Researcher: Which surface does this minibinder cover on its target, a DUF5680 domain-containing protein from Bacillales?

Target: MNGFKVDEFLDFLVEAKKLTYASVGDDFSEEPLLDGSIQLEYTRGSFYYRDIYFGTFFFSGLETVYSNGTPIWTMSYSGGVSKKYMDQTKVIYLFLQNALKSVTLDSPFRGPSTFSSQSFTYVNQCEGNYELFVGNEAVLENGENVYTLHYSGGLLVNTVSL

Starting binder: MNIEEFREYVKNATPEQRKEIEDFVANNQGKIYEVLQEPDEELLELLYRRVKEKFGVDSDEDAYEALKLFNRIFEWMMRKILPGR

Predicted complex (target, then binder):
């Protein structure tokens, strides 16, 4: 049986994303799956999550959720800090991390539609849902764009109403 | 210190020393990234001076090796805070 319950999938996805924030390798990643890549992984029950990406200032990657070894959902993304603000990358990414911690089940792919702290503002716009979506997020510092990311994804399998 | 001593200093850094290393890396990482991709004599000389002054590294050769180590430290720092997808 290749079915899965949407609520269980969404719970797993949110949990995986939260825990990969908190799961900090004290050393290098396990052997990279692709030359020059880094991956973050999480398993619970029949679900397996992997985020594989390249880069730091500018980065690109792919998240995948598997159910019983079959890929069922993906999200691709690319983005990074503005070239003008590369020396502020740590501060920008720390703010972004805090914004993403404010995620809700209503917006499970990235962060909330908006989040502000001090001089930074996070914005996120997404069209669609877990079945098929496209979105973008940005960080503004005093109204100037210092970070941008685009993302898209959806289900890889046909789900029957459960 | 030479590069081998510097690697040991980094490995055995106290929490306070680790913060100093990470702050230096964060404040200079854009420049470090650029010179390691495309050498620039003036920018390299600036970075060598900063490394020597901050950490007591002996030579330009040792400072260059330290820049490579800082690039790897930055990658590790970003793994801790780079938002998951």
């Amino acid at each position: 049986m290749n079915g899965f319950k949407v609520d269980e999938f969404l719970d797993f996805l949110v949990e995986a994303k939260k825990l990969t924030y908190a799961s900090v390798g004290d050393d290098f990643s396990e052997e990279p799956l692709l030359d020059g890549s880094i991956q973050l992984e999480y398993t619970r029950g029949s679900f397996y999550y992997r985020d594989i990406y390249f880069g730091t200032f500018f980065f690109s990657g792919l998240e995948t959720v598997y159910s019983n070894g079959t890929p069922i959902w993906t999200m691709s993304y690319s983005g990074g800090v503005s070239k003008k603000y590369m020396d502020q990358t740590k501060v920008i990414y720390l703010f972004l991390q805090n914004a993403l911690k404010s995620v809700t089940l209503d917006s499970p792919f990235r962060g909330p539609s908006t989040f502000s702290s001090q001089s930074f503002t996070y914005v996120n716009q997404c069209e669609g849902n877990y079945e098929l979506f496209v979105g973008n997020e940005a960080v503004l510092e005093n109204g100037e764009n210092v970070y941008t990311l685009h993302y898209s994804g959806g289900l890889l399998v046909n789900t029957v109403s459960l | 210190m030479n590069i081998e001593e510097f690697r040991e200093y980094v490995k055995n850094a106290t929490p306070e020393q680790r913060k100093e290393i990470e702050d230096f890396v964060a404040n200079n990482q854009g420049k470090i990234y650029e010179v390691l991709q495309e050498p620039d004599e003036e920018l390299l000389e600036l970075l060598y001076r900063r490394v020597k002054e901050k950490f007591g590294v002996d030579s330009d050769e040792d400072a260059y090796e330290a820049l490579k180590l800082f690039n790897r430290i930055f990658e590790w720092m970003m793994r801790k805070i780079l938002p998951g997808r």

Modeller: It covers the target's helical stretch around K90 and Y93, loop residues F57, M86 and D87, and nearby strands. Binder helices 2 and 4 and the tail make the contacts. All structures and binding outcomes here are computed, not measured.

Researcher: The first round tries E22->Q, K31->R and I81->T on the binder. What happens?

Modeller: The set is predicted to be harmful, and no reliable complex emerges. Originally K31 forms a salt bridge with target D87, and I81 rests against target K90, Y93 and L94. Smaller, polar threonine may cover that patch poorly, though no mutation is isolated.

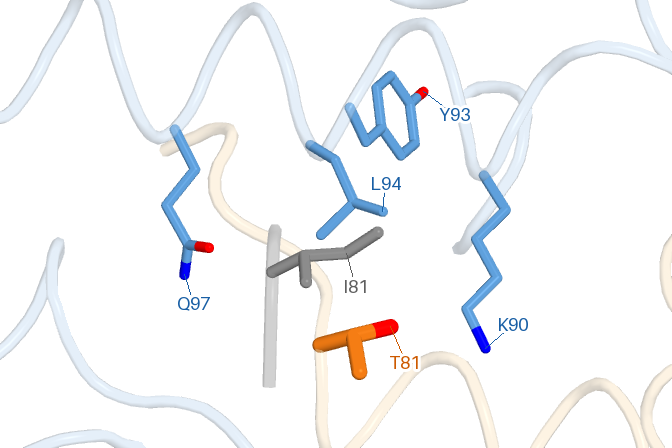
I81->T beside target K90, Y93, L94 and Q97, with the old side chain gray, the new one orange and the target blue. Only one of the repeated predictions is pictured each time, with dashes for its possible hydrogen bonds; the text counts only contacts that most of the models share.

Researcher: What about E75->T, M77->W and R79->Y in helix 4?

Modeller: Predicted affinity falls, and the placement becomes uncertain. M77 normally meets target K90, while R79 lies against target F28 and I38. Rigid rings may fit badly where flexible chains sit.

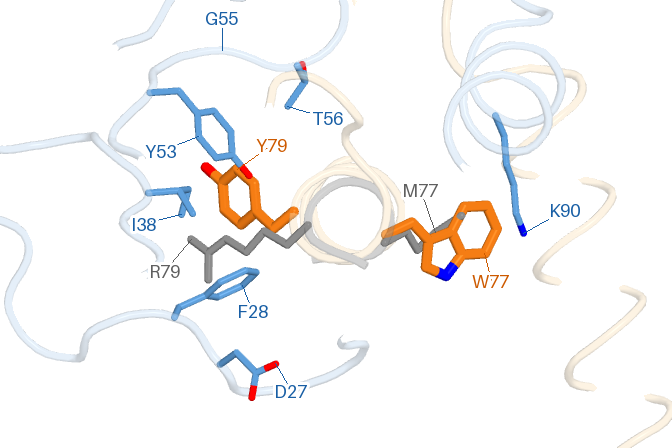
R79->Y and M77->W near target F28, I38 and K90.

Researcher: And Q29->R, R72->K and F74->W?

Modeller: A predicted loss, with no dependable pose. Q29 and F74 both touch target F57 in the starting design, so larger replacements might crowd it.

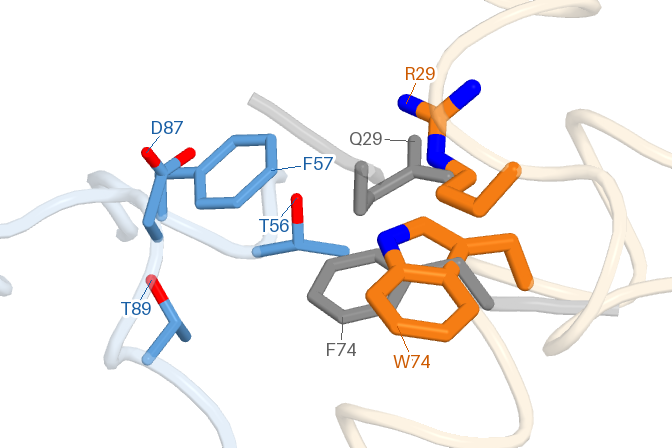
F74->W and Q29->R around target T56, F57, D87 and T89.

Researcher: Next come E75->K, R79->K and I81->Q.

Modeller: They rank worse, leaving the binder's position unresolved. Glutamine puts a polar group on isoleucine's largely hydrophobic patch, which is one possible cause. The starting sequence remains the working design.

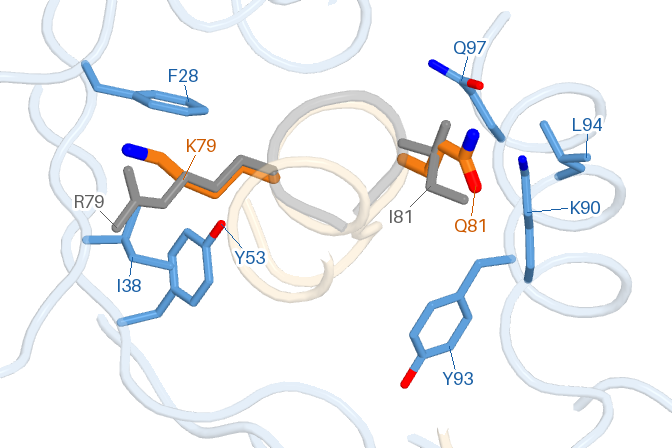
I81->Q and R79->K near target F28, I38, Y93 and L94.

Researcher: How does E34->Y fare alone?

Modeller: It is predicted to be harmless but no help, and is not kept. The helix 2 glutamate only grazes target M86, and tyrosine finds no lasting contact.

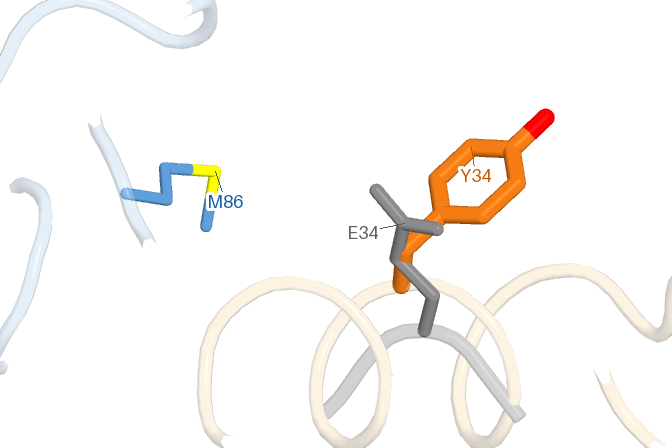
E34->Y near target M86.

Researcher: What do Q29->S, Y33->F and K68->R do?

Modeller: They bring a large predicted gain, and all enter the working design. S29 keeps the contact with target F57 and adds a hydrogen bond to the backbone of target M86. F33 touches both residues, as tyrosine does, while R68 stays clear of the target. A short hydroxyl side chain and a less polar ring plausibly suit this loop, but the credit can't be divided.

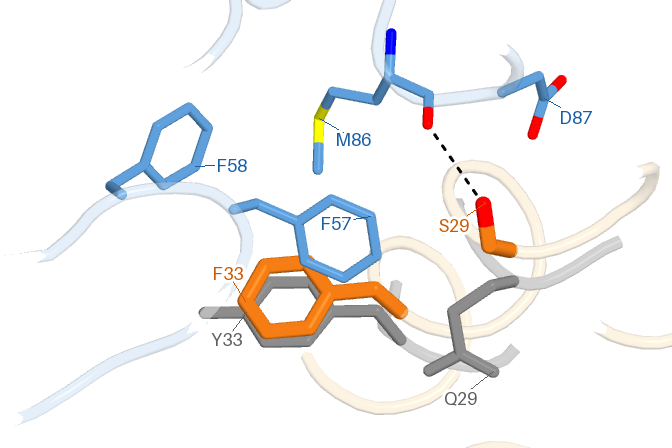
Y33->F and Q29->S beside target F57, M86 and D87.

Researcher: On that background, what about S29->V, F74->M and L82->A?

Modeller: Binding is predicted to weaken sharply, with no trustworthy pose. Valine lacks serine's hydrogen-bonding hydroxyl, methionine removes the ring against target T56, F57 and T89, and alanine shortens the tail's reach toward target F59 and Y93. Any could matter.

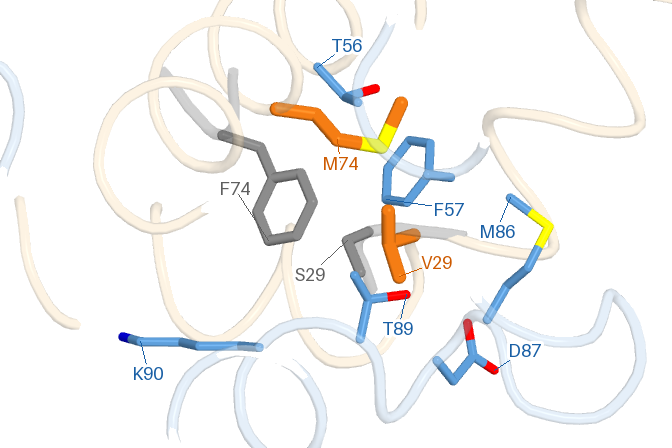
S29->V and F74->M near target F57, M86 and T89.

Researcher: Then Q17->E, F33->N and W76->Y?

Modeller: Predicted affinity is about level, so the working design stands. N33 still meets target F57 and M86, so a ring there seems dispensable. Y76 gives up tryptophan's contact with target F28, and S29 gains a backbone hydrogen bond to target D87.

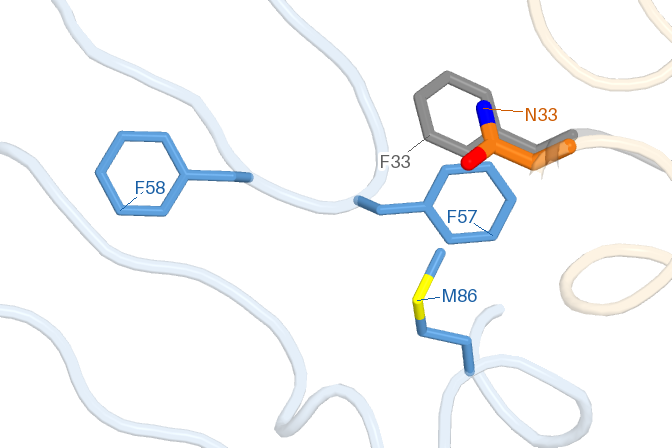
F33->N beside target F57, F58 and M86.

Researcher: How about N27->Y, F33->V and I81->V?

Modeller: This round ranks far worse and yields no convincing complex. Valine at 81 would offer less surface to target Y93, L94 and Q97. Branched valine at 33, or a bulky ring at 27 near target D87, could also be responsible.

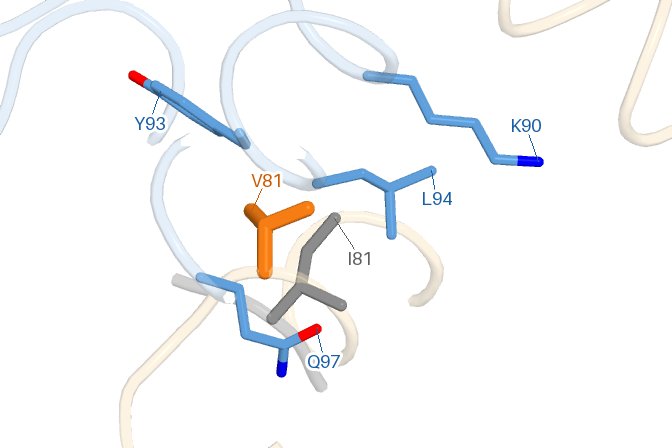
I81->V, laid onto the earlier design's pose, near target K90, Y93, L94 and Q97.

Researcher: What does W76->Y do by itself?

Modeller: It is predicted to strengthen binding and is carried forward. The helix 4 contact with target F28 disappears, but S29 and R85 gain backbone hydrogen bonds to target D87 and D51, respectively. The smaller ring may let the binder settle better. Its earlier companions, Q17->E and F33->N, perhaps cancel that benefit.

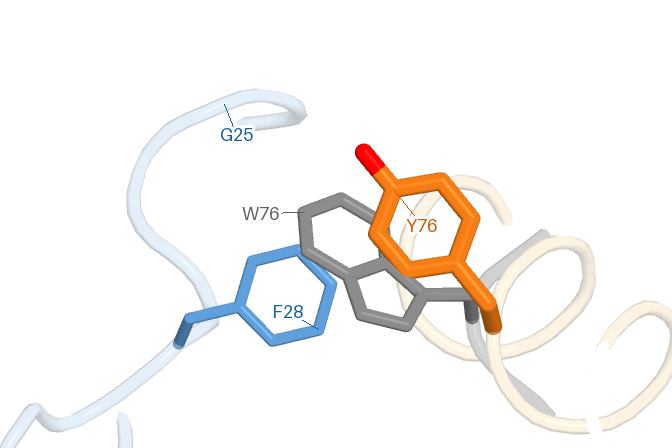
W76->Y near target G25 and F28.

Researcher: And F6->L, in helix 1?

Modeller: The prediction is essentially unchanged, so it is set aside. Neither side chain reaches the target, although binder E34 now touches target M86.

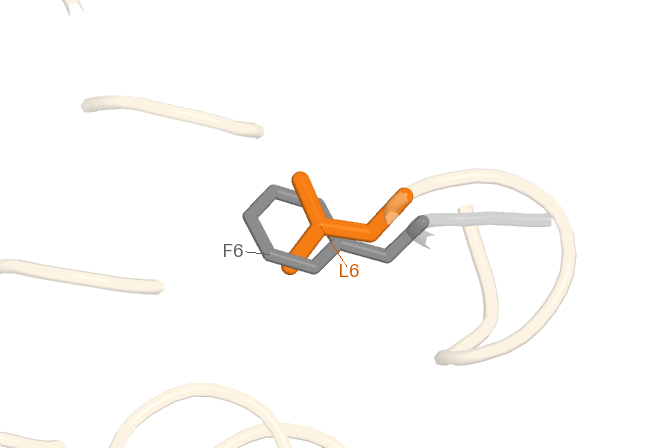
F6->L, with no target residue close enough to draw.

Researcher: What about R50->K, in helix 3?

Modeller: It ranks about the same and is not adopted. The swap preserves a positive charge away from the interface.

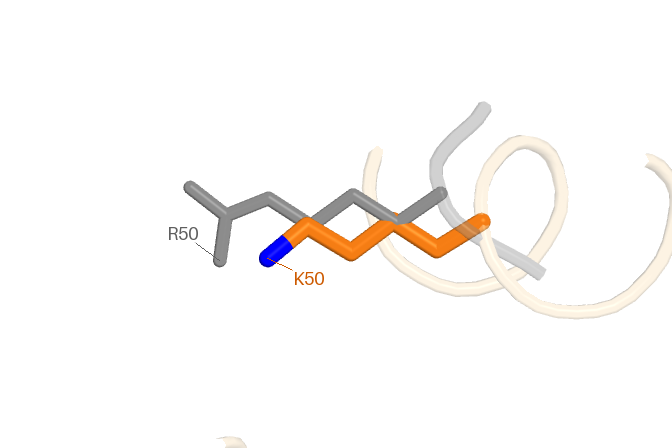
R50->K, with no target residue near enough to show.

Researcher: Suppose F6->L and R50->K come together with Q37->T?

Modeller: The combination is predicted to be helpful and becomes the working design. None of them holds a contact with the target, and binder R79 loses its contact with target F28, so the interface doesn't explain the gain. Q37->T is never tried alone and can't take sole credit.

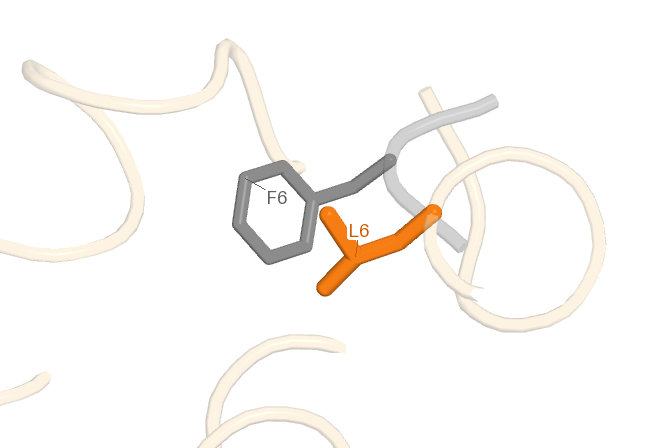
F6->L, with no target residue within drawing range.

Researcher: What follows from K31->R, I81->A and R85->L?

Modeller: A large predicted loss. R31 keeps the salt bridge to target D87. A81 retains its backbone hydrogen bond to target Q97 but stops packing against target K90, Y93 and L94. L85 touches only target F59, whereas arginine also lies along target Y53 and Y77, with backbone hydrogen bonds to target D51 and R110. The shortened side chains are the likelier culprits.

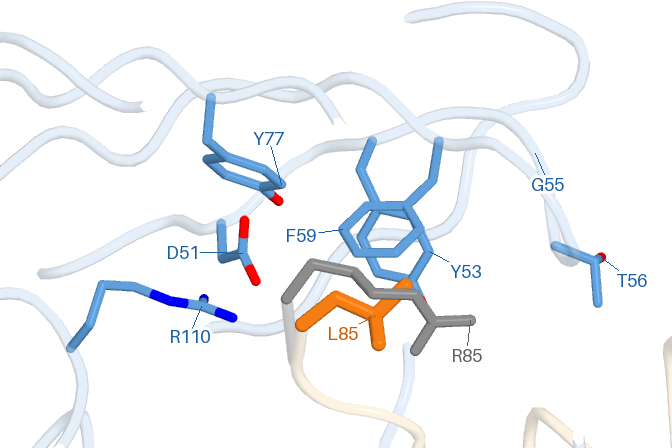
R85->L among target D51, Y53, F59, Y77 and R110.

Researcher: And F33->L, E75->K and P83->E?

Modeller: Predicted affinity falls steeply, and no pose is credible. P83 normally nestles against target S23 and L40, with a backbone hydrogen bond to target Y53. Glutamate may loosen the tail and bring charge to a partly hydrophobic spot, though the other mutations could contribute.

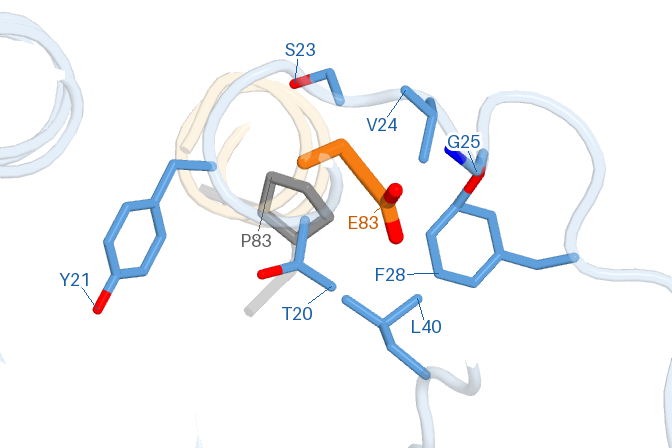
P83->E, laid onto the earlier design's pose, near target Y21, S23 and L40.

Researcher: What does R79->A do alone?

Modeller: It is predicted to weaken binding greatly. Alanine still touches target I38 and adds target F28. However, binder I81 loses target K90, L82 loses target Q97, and P83 loses its hydrogen bond to target Y53, despite new contacts at the tail's tip. Arginine may help position the end of helix 4 and the tail.

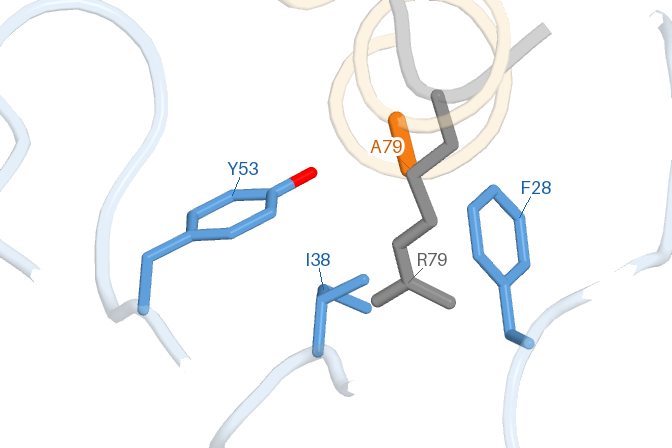
R79->A beside target F28, I38 and Y53.

Researcher: Which design comes out best overall?

Modeller: The one carrying F6->L, Q29->S, Y33->F, Q37->T, R50->K, K68->R and W76->Y. It ranks far better than the start, with a confidently predicted interface.

Final binder: MNIEELREYVKNATPEQRKEIEDFVANNSGKIFEVLTEPDEELLELLYRKVKEKFGVDSDEDAYEALRLFNRIFEYMMRKILPGR

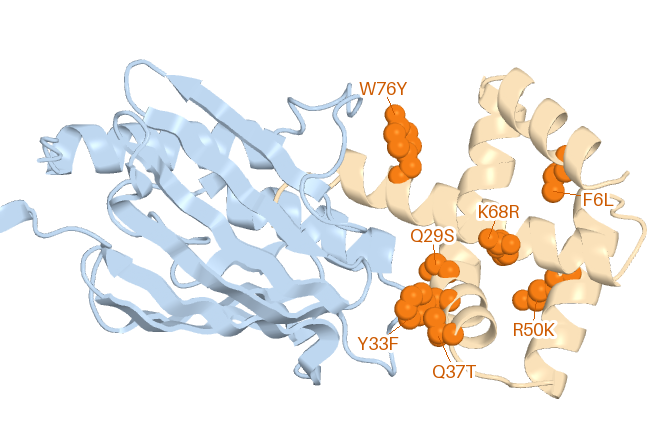
The final complex, target pale blue and binder pale orange, with side chains that differ from the start as orange spheres.

Researcher: So what does this target want from a binder?

Modeller: On binder helix 2, the predictions favor a small hydrogen-bonding serine at 29 and phenylalanine at 33 against the target's F57 and M86, with a positive residue at 31 facing its D87. On helix 4, they favor keeping hydrophobic F74, M78 and I81 along the target surface from F57 to L94, with tyrosine rather than tryptophan at 76 and arginine at 79. In the tail, L82 covers target Y93, P83 sits by target L40, and long R85 spans the target's aromatic residues.

The clearest thing to avoid is trimming R79 to alanine. Smaller or polar residues at 81, and replacements at 74, 82, 83 or 85, also accompany predicted losses, though always alongside other mutations.